Designing a minibinder against PdxH

The target is the bacterial pyridoxine/pyridoxamine 5'-phosphate oxidase PdxH.

Target sequence: MNKQEMLTLMSANPAFYLATVDGDQLRVRGMLLYKADENGLIFHSGTMKEVYTQIQKNPKVECCFNDFKTGRQLRVRGQLEIVNDNALKDEIASHPSRAFLKPWKESGELSDFYETFAVFKMTDGVGVTWTMDTNFEPNVDVAL

Starting binder: SRLRREMFKHFPPEVQEMMEEALEAYDNGDYEKAIEIVRELVKKYGDDEDKKDQIIAVFILFFDDDFTEIVIPAIFN

The two are predicted to dock like this:
């Protein structure tokens, strides 16, 4: 599977598992991808979440995407940047898939959206695909 | 929380009630009930990919890590 096919798989299957490091303990949780394109992966959380603190302390992560319709798994490893770009936060909050963020952004009285809405970006991801047909084959790393 | 309630107001009232029921079921340890409510939410409200993503993203934001592990396979399996 090449870079473009991997980007397509992630865009069509945006729900994924994110692995993070908490000291010497591995942690995993569900996440939802905002965007995957030639510029990298973008997703988000809140600064109040444990995953945010874990990423601040150790930015090394792995994402696991599953395409259950074709029996394919894609793992993407890399480092996350915590993106402090208010224009990007505005773009995400304006997107139809994230319209529930508008009360957070527009209230100002509830929580400071720009301080508490956390955006993550991975620009140097390395992807590895798995299928049953390749189960006993060596992994093939693809630069994303 | 107050932020959660304000963000839930984005959704229709019947969807808001189901979202609160899912949270309550999860808080009481009734994970099977919570999973079924989330599946029904995706069916009822998620009639396009943007609305489906809204449901998934809001639960990921407000639930703890254990529930987000449950939500993803429940939607696709």
């Amino acid at each position: 599977m090449n870079k473009q096919e991997m980007l397509t798989l992630m865009s069509a299957n945006p729900a994924f598992y994110l692995a993070t490091v908490d000291g010497d303990q591995l942690r995993v949780r569900g996440m939802l991808l905002y965007k995957a394109d030639e510029n990298g992966l973008i997703f988000h959380s809140g600064t109040m979440k444990e995953v945010y603190t874990q990423i601040q302390k150790n930015p090394k992560v792995e994402c696991c995407f599953n395409d259950f319709k074709t029996g394919r798994q894609l793992r993407v490893r890399g480092q996350l940047e915590i993106v402090n770009d208010n224009a990007l936060k505005d773009e995400i909050a304006s997107h139809p898939s994230r319209a529930f963020l508008k009360p957070w952004k527009e209230s100002g009285e509830l929580s400071d959206f720009y301080e508490t809405f956390a955006v993550f970006k991975m620009t140097d991801g390395v992807g590895v695909t798995w299928t049953m047909d390749t189960n006993f084959e060596p992994n093939v790393d693809v630069a994303l | 929380s107050r932020l959660r309630r304000e963000m839930f107001k984005h959704f229709p009232p019947e969807v808001q009630e189901m979202m609160e029921e899912a949270l309550e079921a999860y808080d009481n340890g009734d994970y099977e009930k919570a999973i079924e409510i989330v599946r029904e939410l995706v069916k009822k409200y998620g009639d396009d990919e943007d609305k489906k993503d809204q449901i998934i993203a809001v639960f990921i934001l407000f639930f703890d890590d254990d529930f987000t592990e449950i939500v993803i396979p429940a939607i696709f399996n």

All structures here are models, and every effect on binding is a computed estimate that no experiment has checked.

The first variant makes two swaps in the starting binder, A57->M and D64->Y, and its predicted affinity is much lower. In the fourth helix, A57 rests against the target's R98 and F100, whereas methionine leaves R98 and reaches target L32 and H44. Loop position 64 goes from grazing target K49 to having no stable contact, and binder D65 loses its salt bridge to target R29. Crowding at 57 is plausible, but either swap could be responsible.

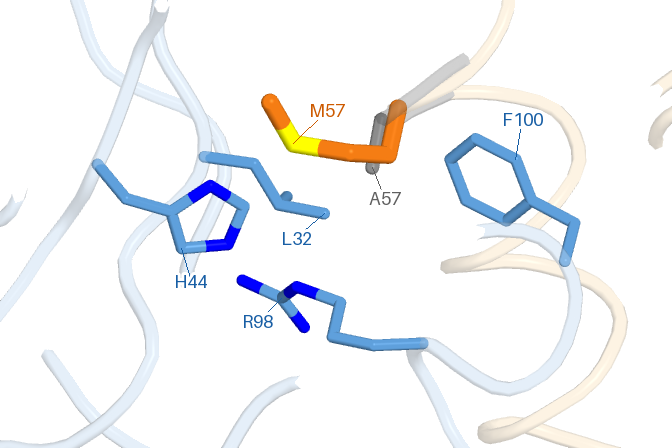
A57->M with target L32, H44, R98 and F100, showing the old side chain in gray, the new in orange and target residues in blue. Only one of the repeated predictions is pictured each time, with dashes for its possible hydrogen bonds; the text counts only contacts that most of the models share.

With A57->S alone, predicted affinity is essentially unchanged. Serine keeps the contact with target F100 and gives up R98. A small side chain seems to fit even when polar, but the starting design remains the parent, the best so far on which each variant is built.

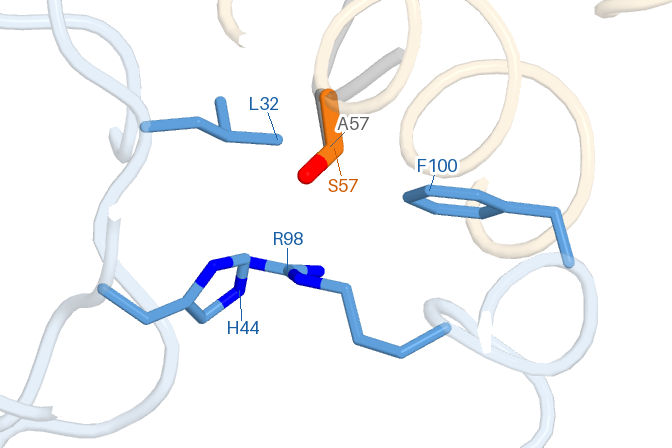
A57->S with target L32, H44, R98 and F100.

M7->V, in the first helix, comes out ahead in the prediction. Methionine touches the target's F100, L101 and W104, while valine touches only F100. Elsewhere, binder F62 meets target F100, binder F76 meets target Y17, and binder D65 forms a salt bridge with target K49, although some other contacts fade. The shorter side chain may let the binder settle more comfortably around F100. This variant becomes the parent.

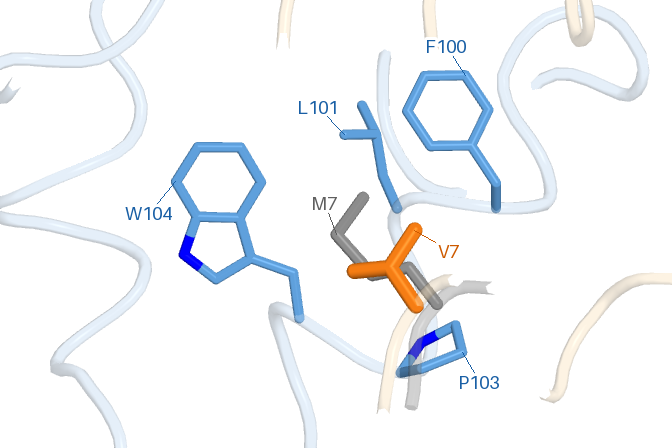
M7->V with target F100, L101, P103 and W104.

Pairing E69->V with F76->N leaves predicted affinity about where it was. In the fifth helix, E69 has no lasting contact in the parent, while V69 lies against target Y17 and R29 and hydrogen-bonds to Y17 through its backbone. Near the binder's C-terminus, F76 covers target A15, F16, Y17 and G30, and asparagine trades these for target F68. Gains and losses may cancel, and neither swap is kept.

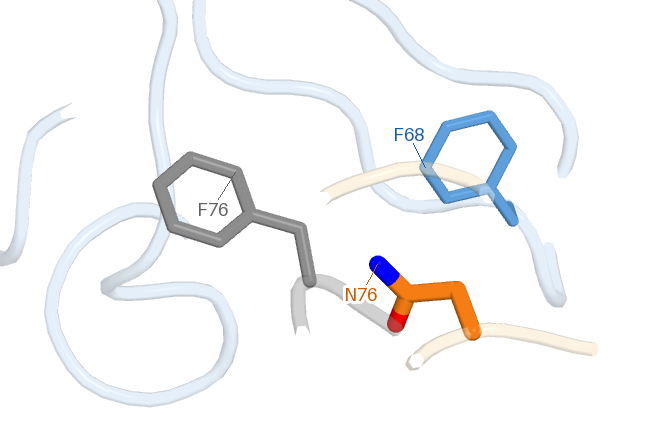
F76->N with target F68, the old binder overlaid on the new pose.

The variant with R2->E and A57->V falls far behind in the prediction. Position 2, in the first helix, touches target L110 with either charge. V57 adds target L32, H44 and R98 to alanine's F100 contact, but binder F62 loses F100 and binder F76 loses target Y17 and G30. As with methionine, extra bulk at 57 may displace the binder, though again a second swap clouds the cause.

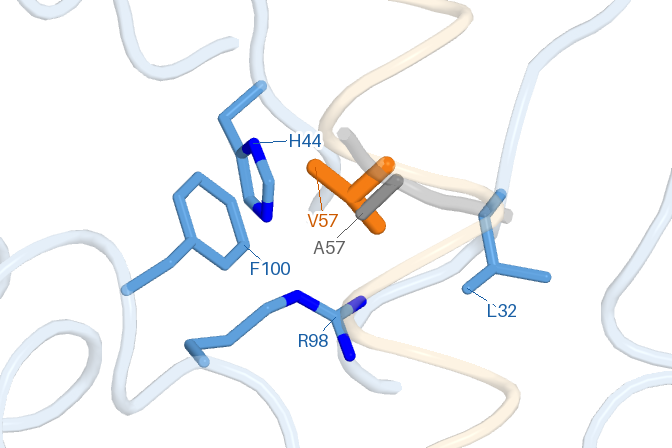
A57->V with target L32, H44, R98 and F100.

Predicted affinity is much lower for F62->W together with F76->I. At the end of the fourth helix, F62 touches target F100 and W104, but the larger tryptophan holds only W104. I76 leaves the target's A15, F16, Y17 and G30 for F68. Both positions stay hydrophobic, which suggests that shape matters too, although their effects cannot be separated.

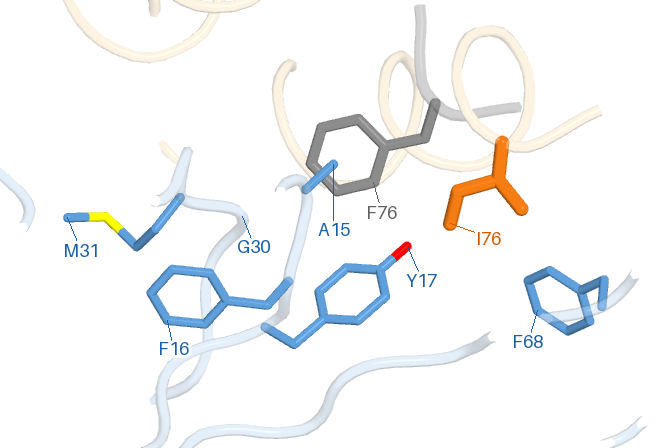
F76->I with target A15, F16, Y17, G30, M31 and F68.

F11->W puts the binder far behind its parent in the prediction. F11, in the loop after the first helix, sits against target F100. With tryptophan the binder cannot be placed reliably, so there are no new contacts to interpret. The larger ring may simply not fit.

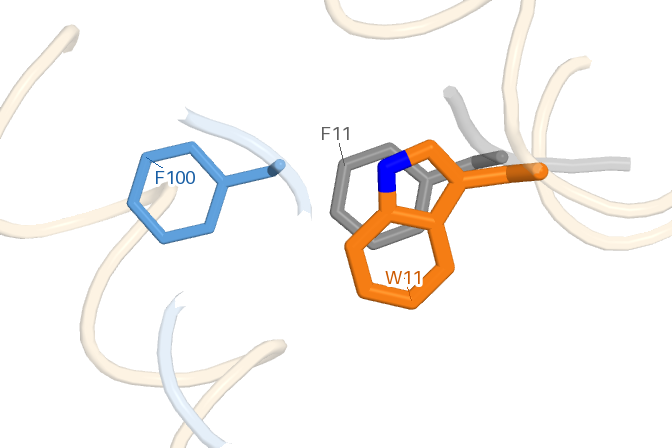
F11->W with target F100.

Combining V7->I and H10->R gives a much lower predicted affinity. Isoleucine keeps valine's contact with target F100. H10, late in the first helix, lies on target A99 and F100, whereas arginine moves to target P103 and brings its positive charge near target K102. Repulsion and lost packing are a reasonable explanation, but the added bulk at 7 may contribute.

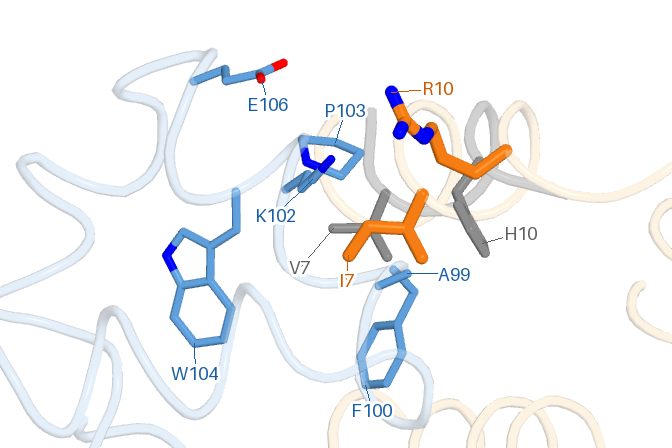
H10->R and V7->I with target A99, F100, K102, P103, W104 and E106.

L3->F comes out behind in the prediction. Both side chains reach from the first helix to target W104, and the only contact lost is a distant one, between binder F76 and target G30. The contacts do little to explain this result.

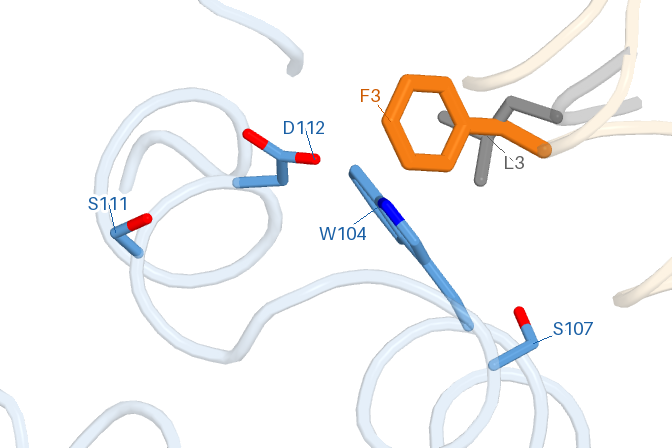
L3->F with target W104, S107, S111 and D112.

For H10->Y, predicted affinity holds about level. Tyrosine lies on target A99 and F100 just as histidine does, suggesting that either flat ring suits this nonpolar surface. The parent keeps H10.

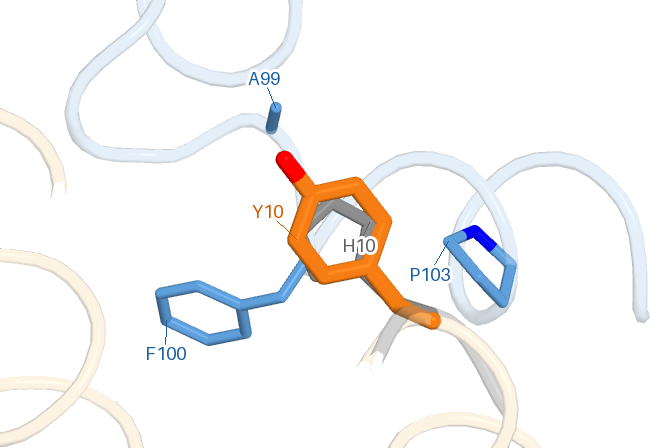
H10->Y with target A99, F100 and P103.

Predicted affinity is lower after L61->V. From the fourth helix, leucine spans target S45, F100 and W104, while valine retains S45 and W104 but loses F100. Leucine's extra reach probably helps fill the space beside the two aromatic rings, and valine is also less comfortable in a helix.

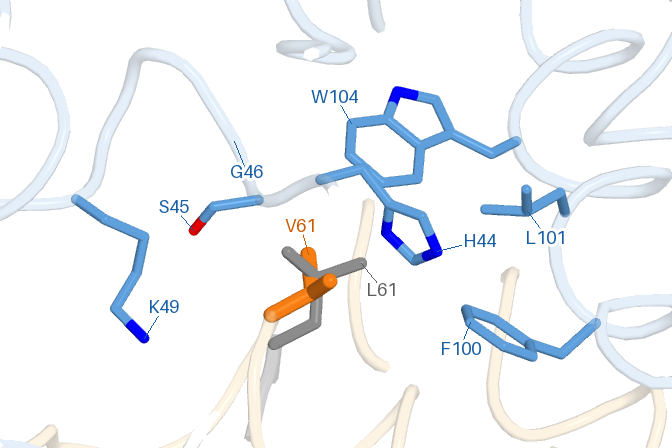
L61->V with target H44, S45, G46, K49, F100, L101 and W104.

The L3->N variant comes out well behind in the prediction, by a large margin. Asparagine still touches target W104 and even adds a hydrogen bond to it, while binder R2 loses target L110 and binder D65 loses its salt bridge to target K49. The new bond may not repay the cost of removing water from an amide. Since phenylalanine also trails, leucine's shape probably matters along with its nonpolar character.

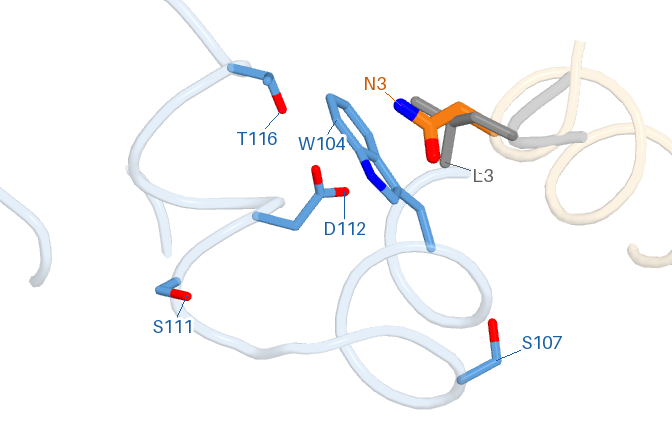
L3->N with target W104, S107, S111, D112 and T116.

Reversing a charge with D65->K leaves predicted affinity lower. In the fifth helix, aspartate forms a salt bridge with target K49, whereas lysine only brushes target V28 and R29. With K49 and R29 both positive, an acid appears to be the better match.

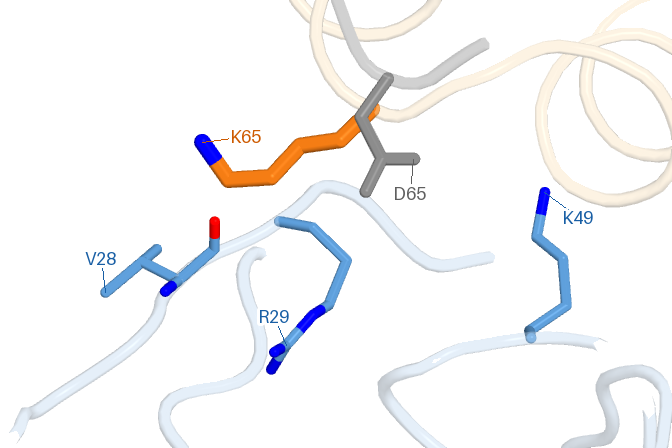
D65->K with target V28, R29 and K49.

With I60->N, predicted affinity is far lower. Isoleucine, in the fourth helix, covers target G30, M31 and L32. Asparagine keeps the backbone hydrogen bond to target K49 but, of that patch, touches only M31, and the salt bridge from binder D65 to K49 disappears. A polar amide is probably poor cover for this nonpolar stretch of strand.

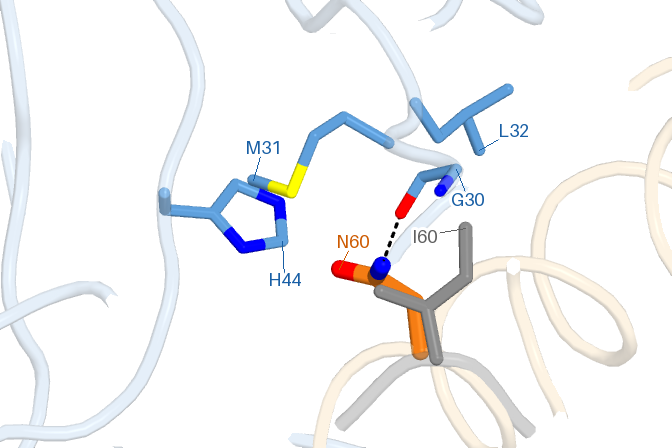
I60->N with target G30, M31, L32 and H44.

R2->P with Q54->D comes out roughly even in the prediction. Proline only skims target L110, which arginine rests against. In the fourth helix, Q54 hydrogen-bonds to the backbone of target P96, while aspartate bonds to the backbone of target A99 and F100 instead. Both keep a main-chain bond with target S97. A gain at 54 could be masked by a loss at 2, but that is uncertain, and the parent stands.

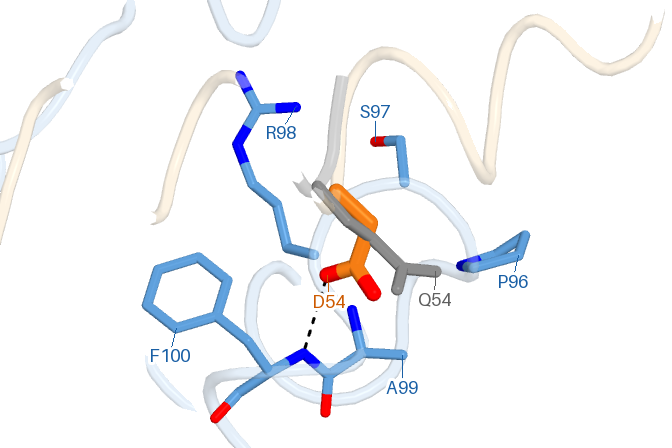
Q54->D with target P96, S97, R98, A99 and F100.

When Q54->D is combined with F76->N, predicted affinity is higher. D54 again exchanges the bond to target P96 for bonds to the A99 and F100 backbone, and now also touches target R98. A short carboxylate is well suited to accepting bonds from backbone NH groups where a helix begins, as one does here. N76 gives up the phenyl ring's contacts with target F16, Y17 and G30, but touches target N13, A15 and F68 and hydrogen-bonds to the A15 backbone. Each swap has appeared in a level variant with a different partner, and neither is tested alone, so the credit belongs to the pair. Both are kept.

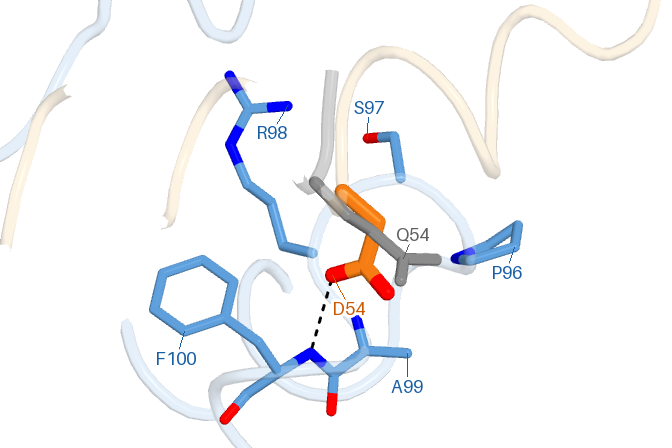
Q54->D with target P96, S97, R98, A99 and F100.

This variant is the best overall. It carries M7->V, Q54->D and F76->N, has a confidently modeled interface, and comes out far ahead of the starting design in the prediction.

Final binder: SRLRREVFKHFPPEVQEMMEEALEAYDNGDYEKAIEIVRELVKKYGDDEDKKDDIIAVFILFFDDDFTEIVIPAINN

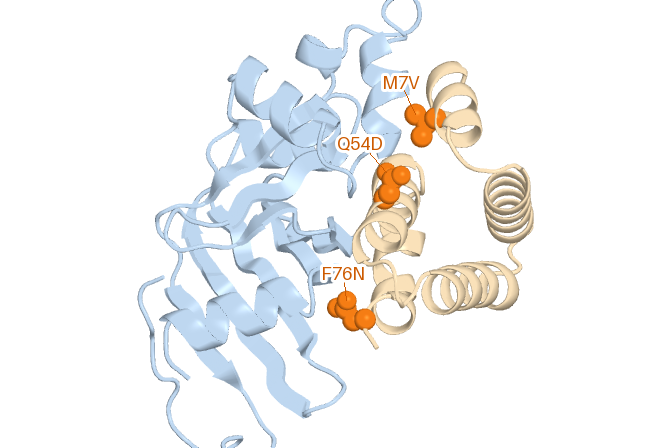
The final complex, with the target in pale blue, the binder in pale orange and side chains that differ from the start as orange spheres.

The predictions favor a closely fitted nonpolar surface around the target's F100 and W104, built from binder L3, V7, F11, V58, L61 and F62. Valine is preferred to methionine at 7, and leucine to the alternatives tried at 3 and 61. Position 10 accepts histidine or tyrosine, and 57 accepts alanine or serine. The target strand around G30 and M31 is better covered by isoleucine than by asparagine at binder position 60.

Among polar groups, the predictions favor an acid at binder position 65, near target R29 and K49, and the pair D54 and N76, which hydrogen-bond to the target backbone at A99, F100 and A15. They disfavor tryptophan at 11, asparagine at 3 or 60, and lysine at 65. Bulk at 57, tryptophan at 62 and arginine at 10 also look risky, though each appears only alongside another swap.